# Nanobody variants against a Gallaecimonas DUF3630 protein

The target is the DUF3630 domain-containing protein from Gallaecimonas: MAFDQDNATLLLPLDTDWERFADDIQPWLARLELTVLRQESGADRHQWWVSFEGTELRLEYEDLSASTWLAAEDDEGLEVLAFLAKWAKLG

The starting nanobody, numbered sequentially rather than by an antibody scheme: EVQLVESGGGLVQPGGSLTLSCAASGFFPSLDIMAWYRQAPGKKRELVAGILLERFAMYMDSVKGRFTISRDNAKNSVYLQMNSLRAEDTAVYYCATGGLFSLDNFLVWGQGTLVTVSS

This is the structural model for those sequences.
């Protein structure tokens, strides 16, 4: 798990693909206590909007990079990402 | 420099409740995250709960639904409300703090308060 303060992203170490993403992400949603608000998918990506205790974040997957990450939409979201990243390090 | 002092520990019967307090004093850098850890005899210290500001809280699965972390910035204090206590909750409880955006884990620790759950 890698937090990037400048880009306001939290990279998740998820080994998945486009087809498996919806199933493979479920343990991470539970671990980070994220609620799914809405889902959109393209041919080569997923874009989900999720909530942590009322703060909205984007959950992104891209085939090209084979990467899954959370992205903050505002300053409150950045603080939440930093908290989630630090929580994972503390445990 | 910040100093943390835990209090509120004691002996309680299974199913009982206790409230732990952690008072922060001294020179205050910005300390955004507060956490509770515990250490049972013969075991490693384990994370229990964490709080960011007065709002965002997370819990380890073993205590979720039974424990509540809260924070009162006006009193420079963090609390752990422990309900439905079990024998396995017996431990020395420590509070700790660190900066939200620090590259290193900038943790200051208290001396601990003992909680014993026994019939």
């Amino acid at each position: 798990m890698a937090f990037d303060q400048d880009n306001a992203t939290l990279l998740l170490p998820l080994d998945t693909d486009w087809e498996r993403f919806a199933d493979d992400i479920q343990p991470w949603l539970a671990r980070l206590e994220l609620t799914v608000l809405r889902q959109e998918s393209g041919a080569d990506r997923h874009q989900w909007w999720v909530s942590f205790e009322g703060t909205e974040l984007r959950l992104e997957y891209e085939d090209l990079s084979a990467s899954t990450w959370l992205a903050a939409e505002d300053d409150e979201g950045l603080e939440v990402l930093a908290f989630l990243a630090k929580w994972a390090k503390l445990g | 420099e910040v100093q943390l002092v835990e209090s509120g520990g004691g002996l309680v019967q299974p199913g009982g409740s206790l409230t732990l307090s952690c008072a922060a004093s001294g020179f205050f850098p910005s300390l955004d995250i507060m956490a509770w850890y515990r250490q049972a005899p013969g075991k490693k210290r384990e994370l229990v709960a964490g709080i960011l500001l007065e709002r965002f809280a997370m819990y380890m699965d073993s205590v979720k639904g039974r424990f509540t972390i809260s924070r009162d910035n006006a009193k420079n204090s963090v609390y752990l409300q422990m309900n439905s206590l079990r024998a396995e909750d017996t431990a020395v409880y420590y509070c700790a703090t660190g900066g939200l955006f620090s590259l290193d884990n900038f943790l200051v620790w208290g001396q601990g308060t003992l909680v014993t759950v026994s019939s």

Every structure and outcome here reflects how a prediction model sees the interface, and none comes from an experiment.

## CDR2 and CDR3 side chains

What does R55K in the binder's CDR2 do? The design ranks about level with the start, which is kept. Lysine preserves arginine's salt bridge to target E76 but drops its hydrogen bond to the backbone of target E53, so that bond seems dispensable here.

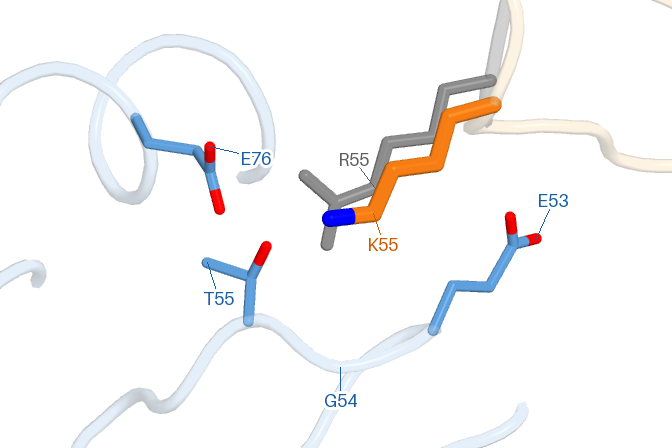
R55K near target E53, T55 and E76, with the old side chain in gray, the new one in orange and target residues in blue. Each close-up shows one of several predicted models, with close polar atoms joined by dashes; a bond that most other predictions lack is treated as absent in the text.

How do I51F in CDR2 and L100Y in CDR3 fare together? They rank far worse and are dropped. Beforehand, I51 only grazes target F83, while L100 rests against target E79, A82 and F83. The model cannot place the variant with confidence, so there are no new contacts to show which larger side chain is responsible.

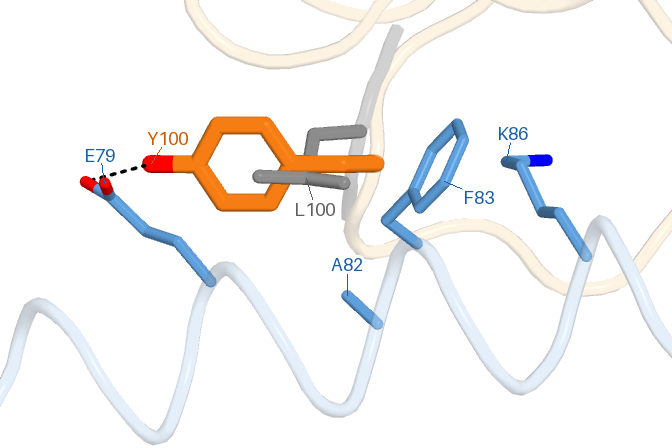
L100Y beside target E79, A82, F83 and K86.

What about L100Q alone? Predicted affinity is essentially unchanged, and leucine stays. Glutamine trades leucine's packing for a hydrogen bond to target E79. Packing gained elsewhere, such as binder L103 against target A85, may help balance the exchange.

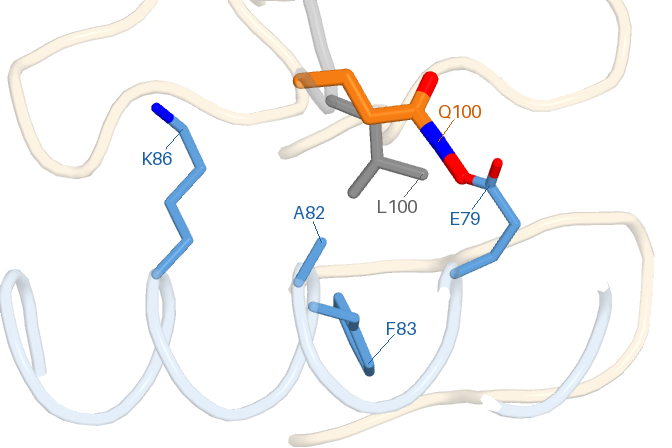
L100Q with target E79, A82, F83 and K86.

What happens when Y59L in CDR2 accompanies N105Y in CDR3? The ranking holds steady, and neither is adopted. Binder position 59 skims target W87 either way. Y105 loses asparagine's hydrogen bond to target K86, but the backbone of binder L103 now bonds to that lysine and binder D104 forms a salt bridge with target K89, perhaps compensating.

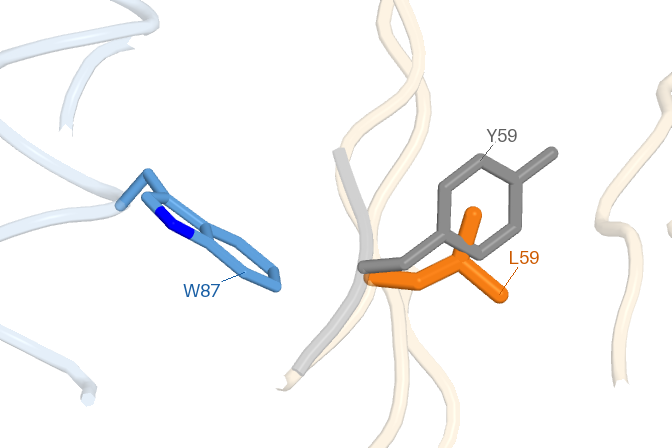
Y59L next to target W87.

How does CDR3 respond to a negative charge, L100D? This design ranks about the same, so the start remains the best design so far. Leucine's packing disappears, and backbone hydrogen bonds to target K86 shift from binder G99 to D100, L103 and N105. The loop appears able to rearrange around the loss.

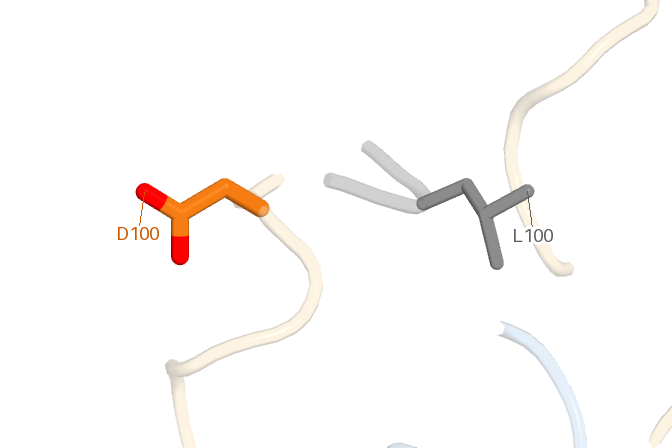
L100D, with the old binder laid onto the new pose.

## Around target F83 and its helix

What comes of adding a hydroxyl in CDR2 with F56Y? Predicted affinity is higher, and this becomes the best design so far. Like phenylalanine, tyrosine sits against target F52, V80 and F83, but it also hydrogen-bonds to target T55 and E76. The likely advantage is that the ring still covers a hydrophobic patch while the hydroxyl serves its polar rim.

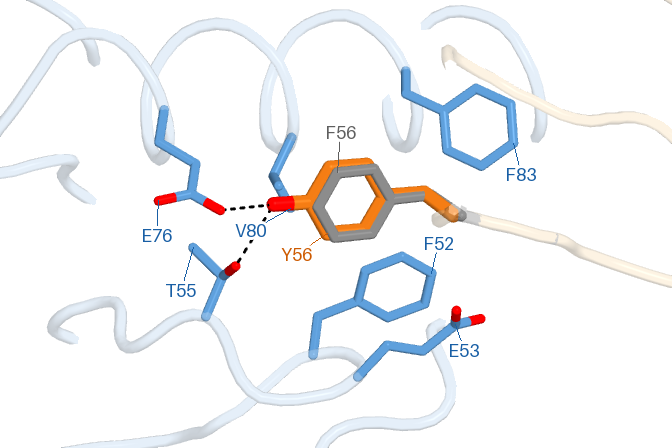
F56Y among target F52, T55, E76, V80 and F83.

What if G50D in CDR2 and D104E in CDR3 are added? The result ranks far worse, and both are discarded. G50 lies at the edge of contact with target F83 and W87, and D104 has a backbone hydrogen bond to target K86. The variant has no reliable pose. A charge crowded beside those aromatic rings could be costly, but the pair does not isolate that effect.

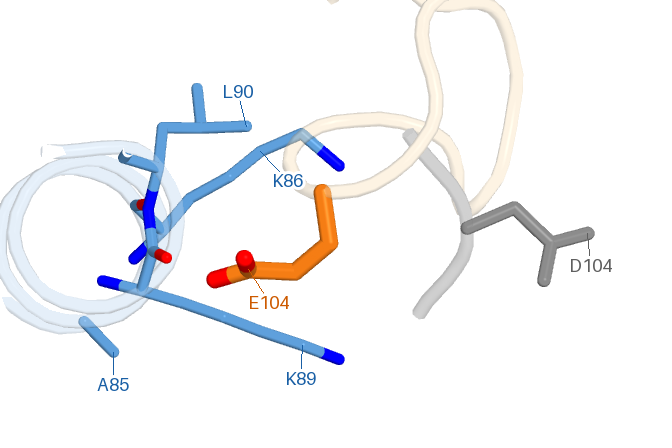
D104E near target A85, K86, K89 and L90, with the variant laid onto the earlier design's pose.

Where does A57K in CDR2 with F101Y in CDR3 land? It ranks better, and both changes carry forward. Binder position 57 keeps its backbone hydrogen bond to target E53. Y101 retains the ring's contacts with target F3, Q5 and A82 and also reaches L78. That broader packing may help, as may a lysine near an acidic residue, but neither change can claim the credit alone.

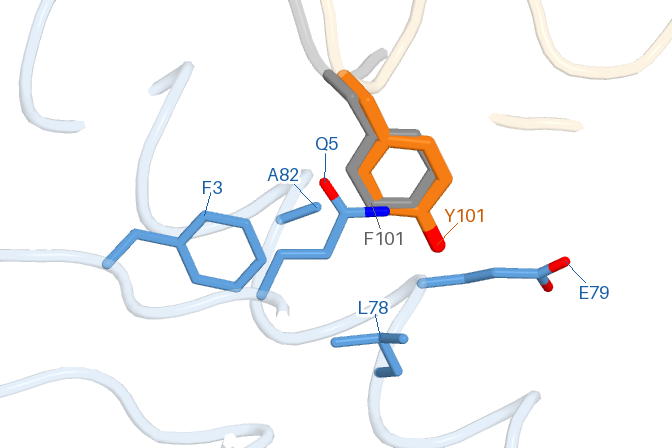
F101Y against target F3, Q5, L78 and A82.

## CDR2 between the target's strands and helix

How does I33M in CDR1 combine with Y56H? Predicted affinity is lower, so neither is kept. Methionine touches target F83 and K86 just as isoleucine does. Histidine still meets target F52, V80 and F83, but hydrogen-bonds to E53 instead of T55 and E76. The contacts point toward Y56H, though I33M may contribute.

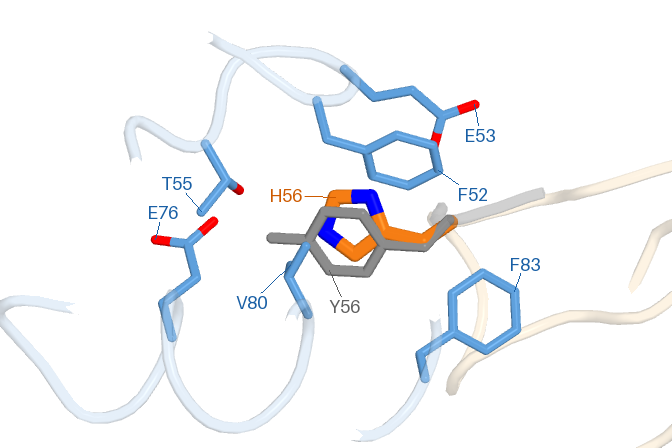
Y56H with target F52, E53, T55, E76, V80 and F83.

What does a positive charge do here, as Y56K? The design ranks far worse and is set aside. Lysine makes a salt bridge to target E76 and hydrogen bonds to T55 and the E53 backbone, yet it loses tyrosine's contact with V80. Binder R55 also gives up its bond to target E53. Polar partners apparently cannot repay the cost of replacing a ring with a charge on this hydrophobic patch.

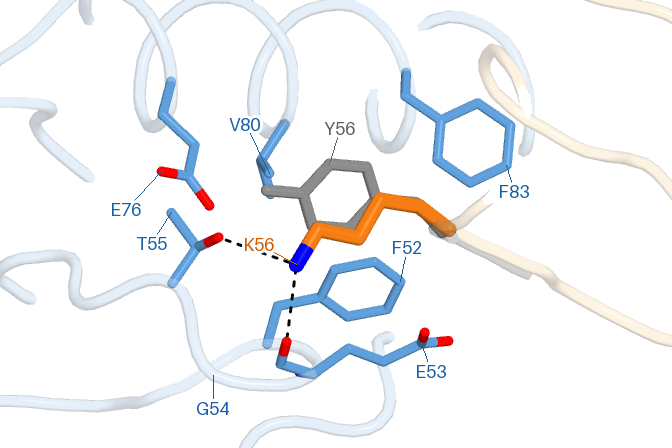
Y56K among target F52, E53, T55, E76, V80 and F83.

And Y56F, which restores the starting residue? It ranks worse, so tyrosine stays. The ring still lies against target F52, V80 and F83, but the hydrogen bonds to T55 and E76 vanish. With no contacts shifting elsewhere, this supports a role for the hydroxyl itself.

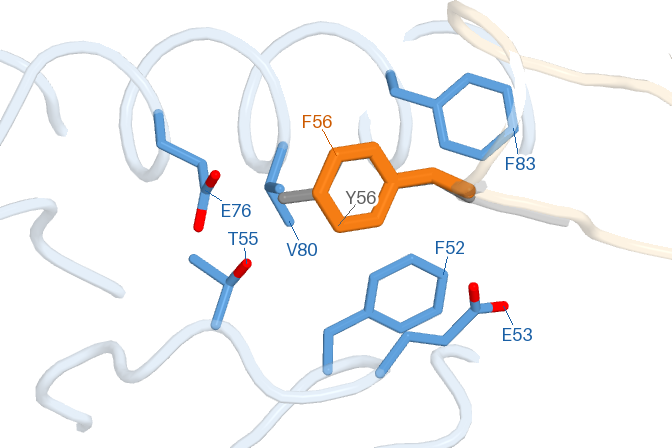
Y56F beside target F52, T55, E76, V80 and F83.

What follows from L52N, nearby in CDR2? Predicted affinity is much lower, and leucine is retained. Both side chains touch target F83, but asparagine hydrogen-bonds to target E79 where leucine packs against it. Binder E54 now sits close to E79, a probable repulsion. Binder R55 also loses its bond to target E53, and binder Y101 leaves target L78. The new hydrogen bond seems too little to offset all this.

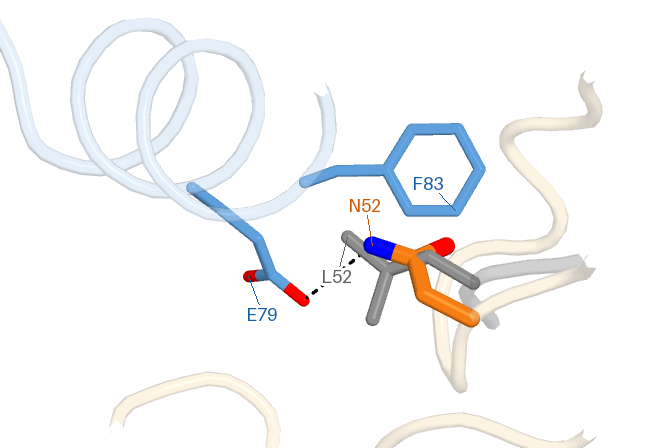
L52N next to target E79 and F83.

How does Y56H do alongside M58R? The pair ranks far worse and is not carried forward. Histidine hydrogen-bonds to target E53 and T55 but misses E76. Arginine keeps methionine's contacts with target F52, F83 and W87 and bonds to the R31 backbone, while losing L32 and E33. A charge in such nonpolar surroundings plausibly adds a penalty, although M58R is not tested alone.

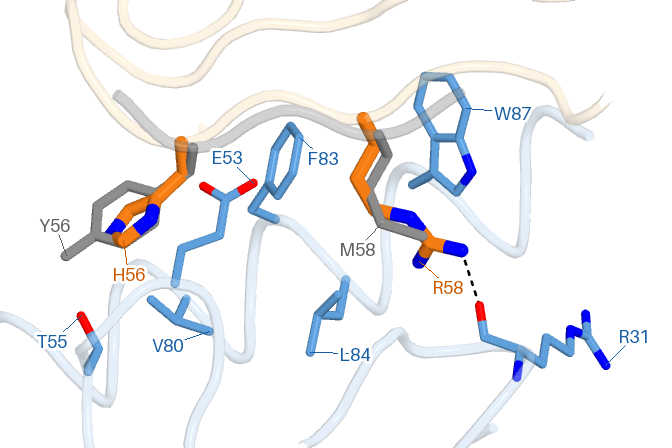
M58R and Y56H with target R31, E53, T55, F83 and W87.

## CDR1 and the neighboring loops

What is the effect of D32P in CDR1? It ranks better and becomes the best design so far. Neither residue makes lasting contact with the target, so direct interactions do not explain the gain. Elsewhere, binder L52, Y56 and L103 gain packing against target V80, E76 and A85, respectively. Proline may stiffen the loop, or removing a negative charge near target E79 may help.

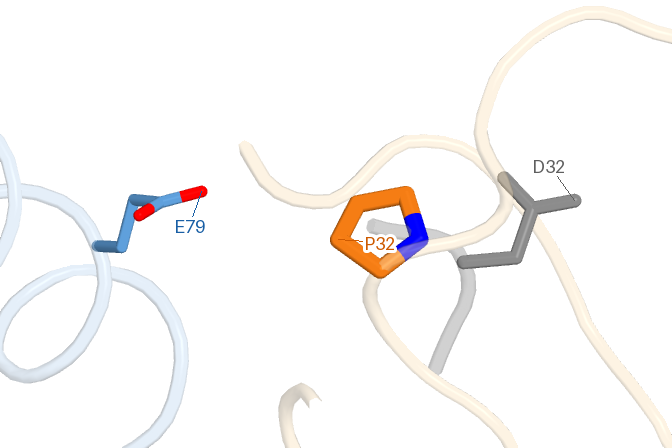
D32P shown with target E79.

What do I51G and Y59L do together in CDR2? Predicted affinity falls sharply, and both are rejected. Before and after, position 51 only brushes target F83, and position 59 target E33 and W87. However, binder L52, R55 and Y56 all lose interactions. Since Y59L is tolerated alongside N105Y, glycine loosening the loop is a reasonable but unproven explanation.

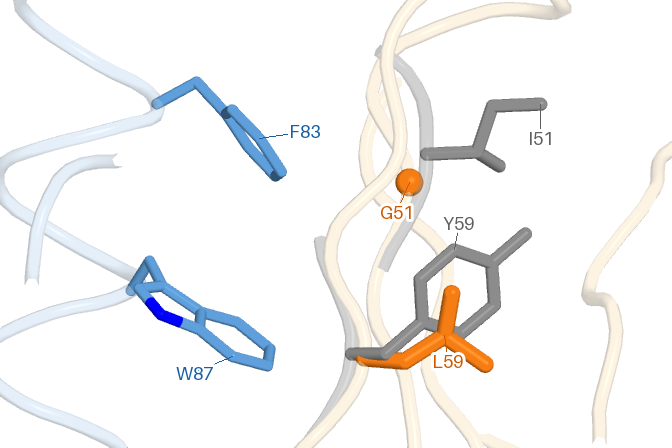
I51G and Y59L near target F83 and W87.

What about Y56H paired with F106K in CDR3? This design ranks far worse, leaving the best design so far in place. Histidine again loses tyrosine's hold on target E76. F106 lies against target K86 and L90, whereas lysine finds no stable partner, possibly because K86 carries the same charge. Either loss could contribute.

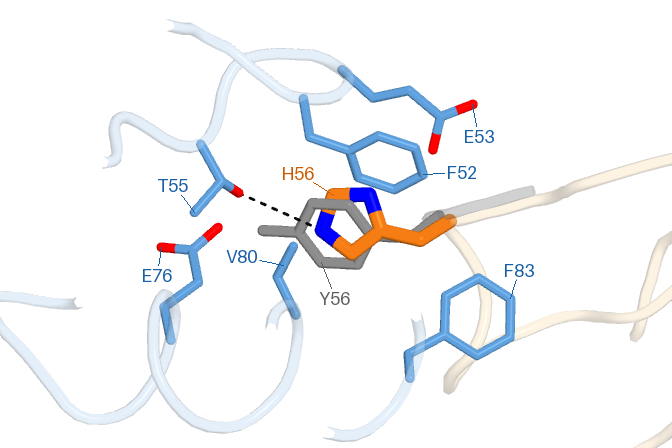
Y56H amid target F52, E53, T55, E76, V80 and F83.

How does Y56N compare? It ranks worse, and tyrosine is kept. Asparagine touches target F52 and F83 and hydrogen-bonds to E53, but no longer reaches T55, E76 or V80. Binder R55 moves its salt bridge from target E76 to E79 and loses its bond to E53. The small amide appears too short to span the site.

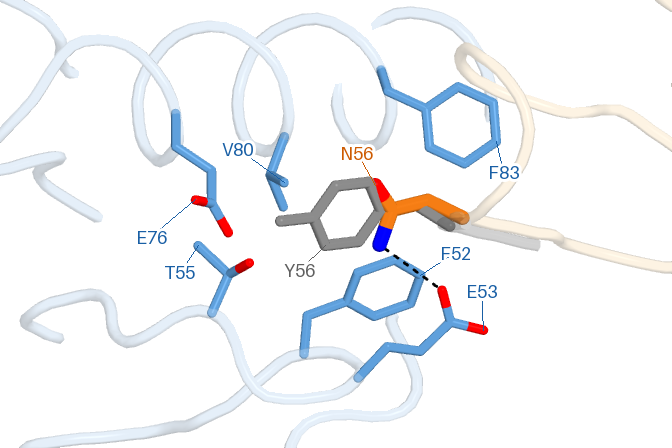
Y56N beside target F52, E53, T55, E76, V80 and F83.

## The whole interface

The best design overall carries D32P, F56Y, A57K and F101Y. It ranks far better than the start, and its interface is predicted with confidence.

Its sequence is: EVQLVESGGGLVQPGGSLTLSCAASGFFPSLPIMAWYRQAPGKKRELVAGILLERYKMYMDSVKGRFTISRDNAKNSVYLQMNSLRAEDTAVYYCATGGLYSLDNFLVWGQGTLVTVSS

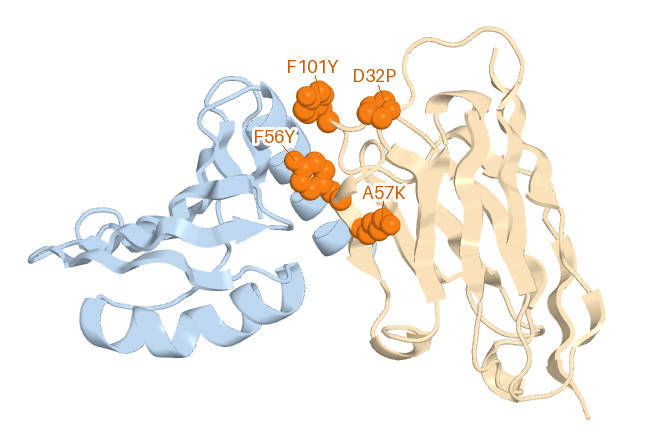
The final complex, with the target in pale blue, the binder in pale orange and the side chains that differ from the start as orange spheres.

The predictions favor hydrophobic cover over target F52, V80, F83 and W87, with polar partners at the rim. CDR2 supplies much of it. Binder position 56 does best with tyrosine, which offers both a ring and a hydroxyl for target T55 and E76. Leucine is preferred to asparagine at binder position 52, and paired changes suggest keeping methionine at 58. At the edges, binder R55 and K64 pair with target E76 and E33, and lysine serves about as well at position 55.

In CDR3, the favored design sets aromatic Y101 against target F3, L78 and A82, and F106 against target K86 and L90, with backbone hydrogen bonds also engaging K86. Binder position 100 is more forgiving, accepting leucine, glutamine or aspartate. In CDR1, proline is favored over aspartate at position 32 despite making no steady contact.

The predictions argue against swapping the hydrophobic side chains at binder positions 52 and 56 for charged or small polar ones, even when new hydrogen bonds form. Less certainly, because the evidence comes from paired changes, they also discourage a charge at binder positions 50, 58 or 106, and a much larger or smaller residue in place of I51.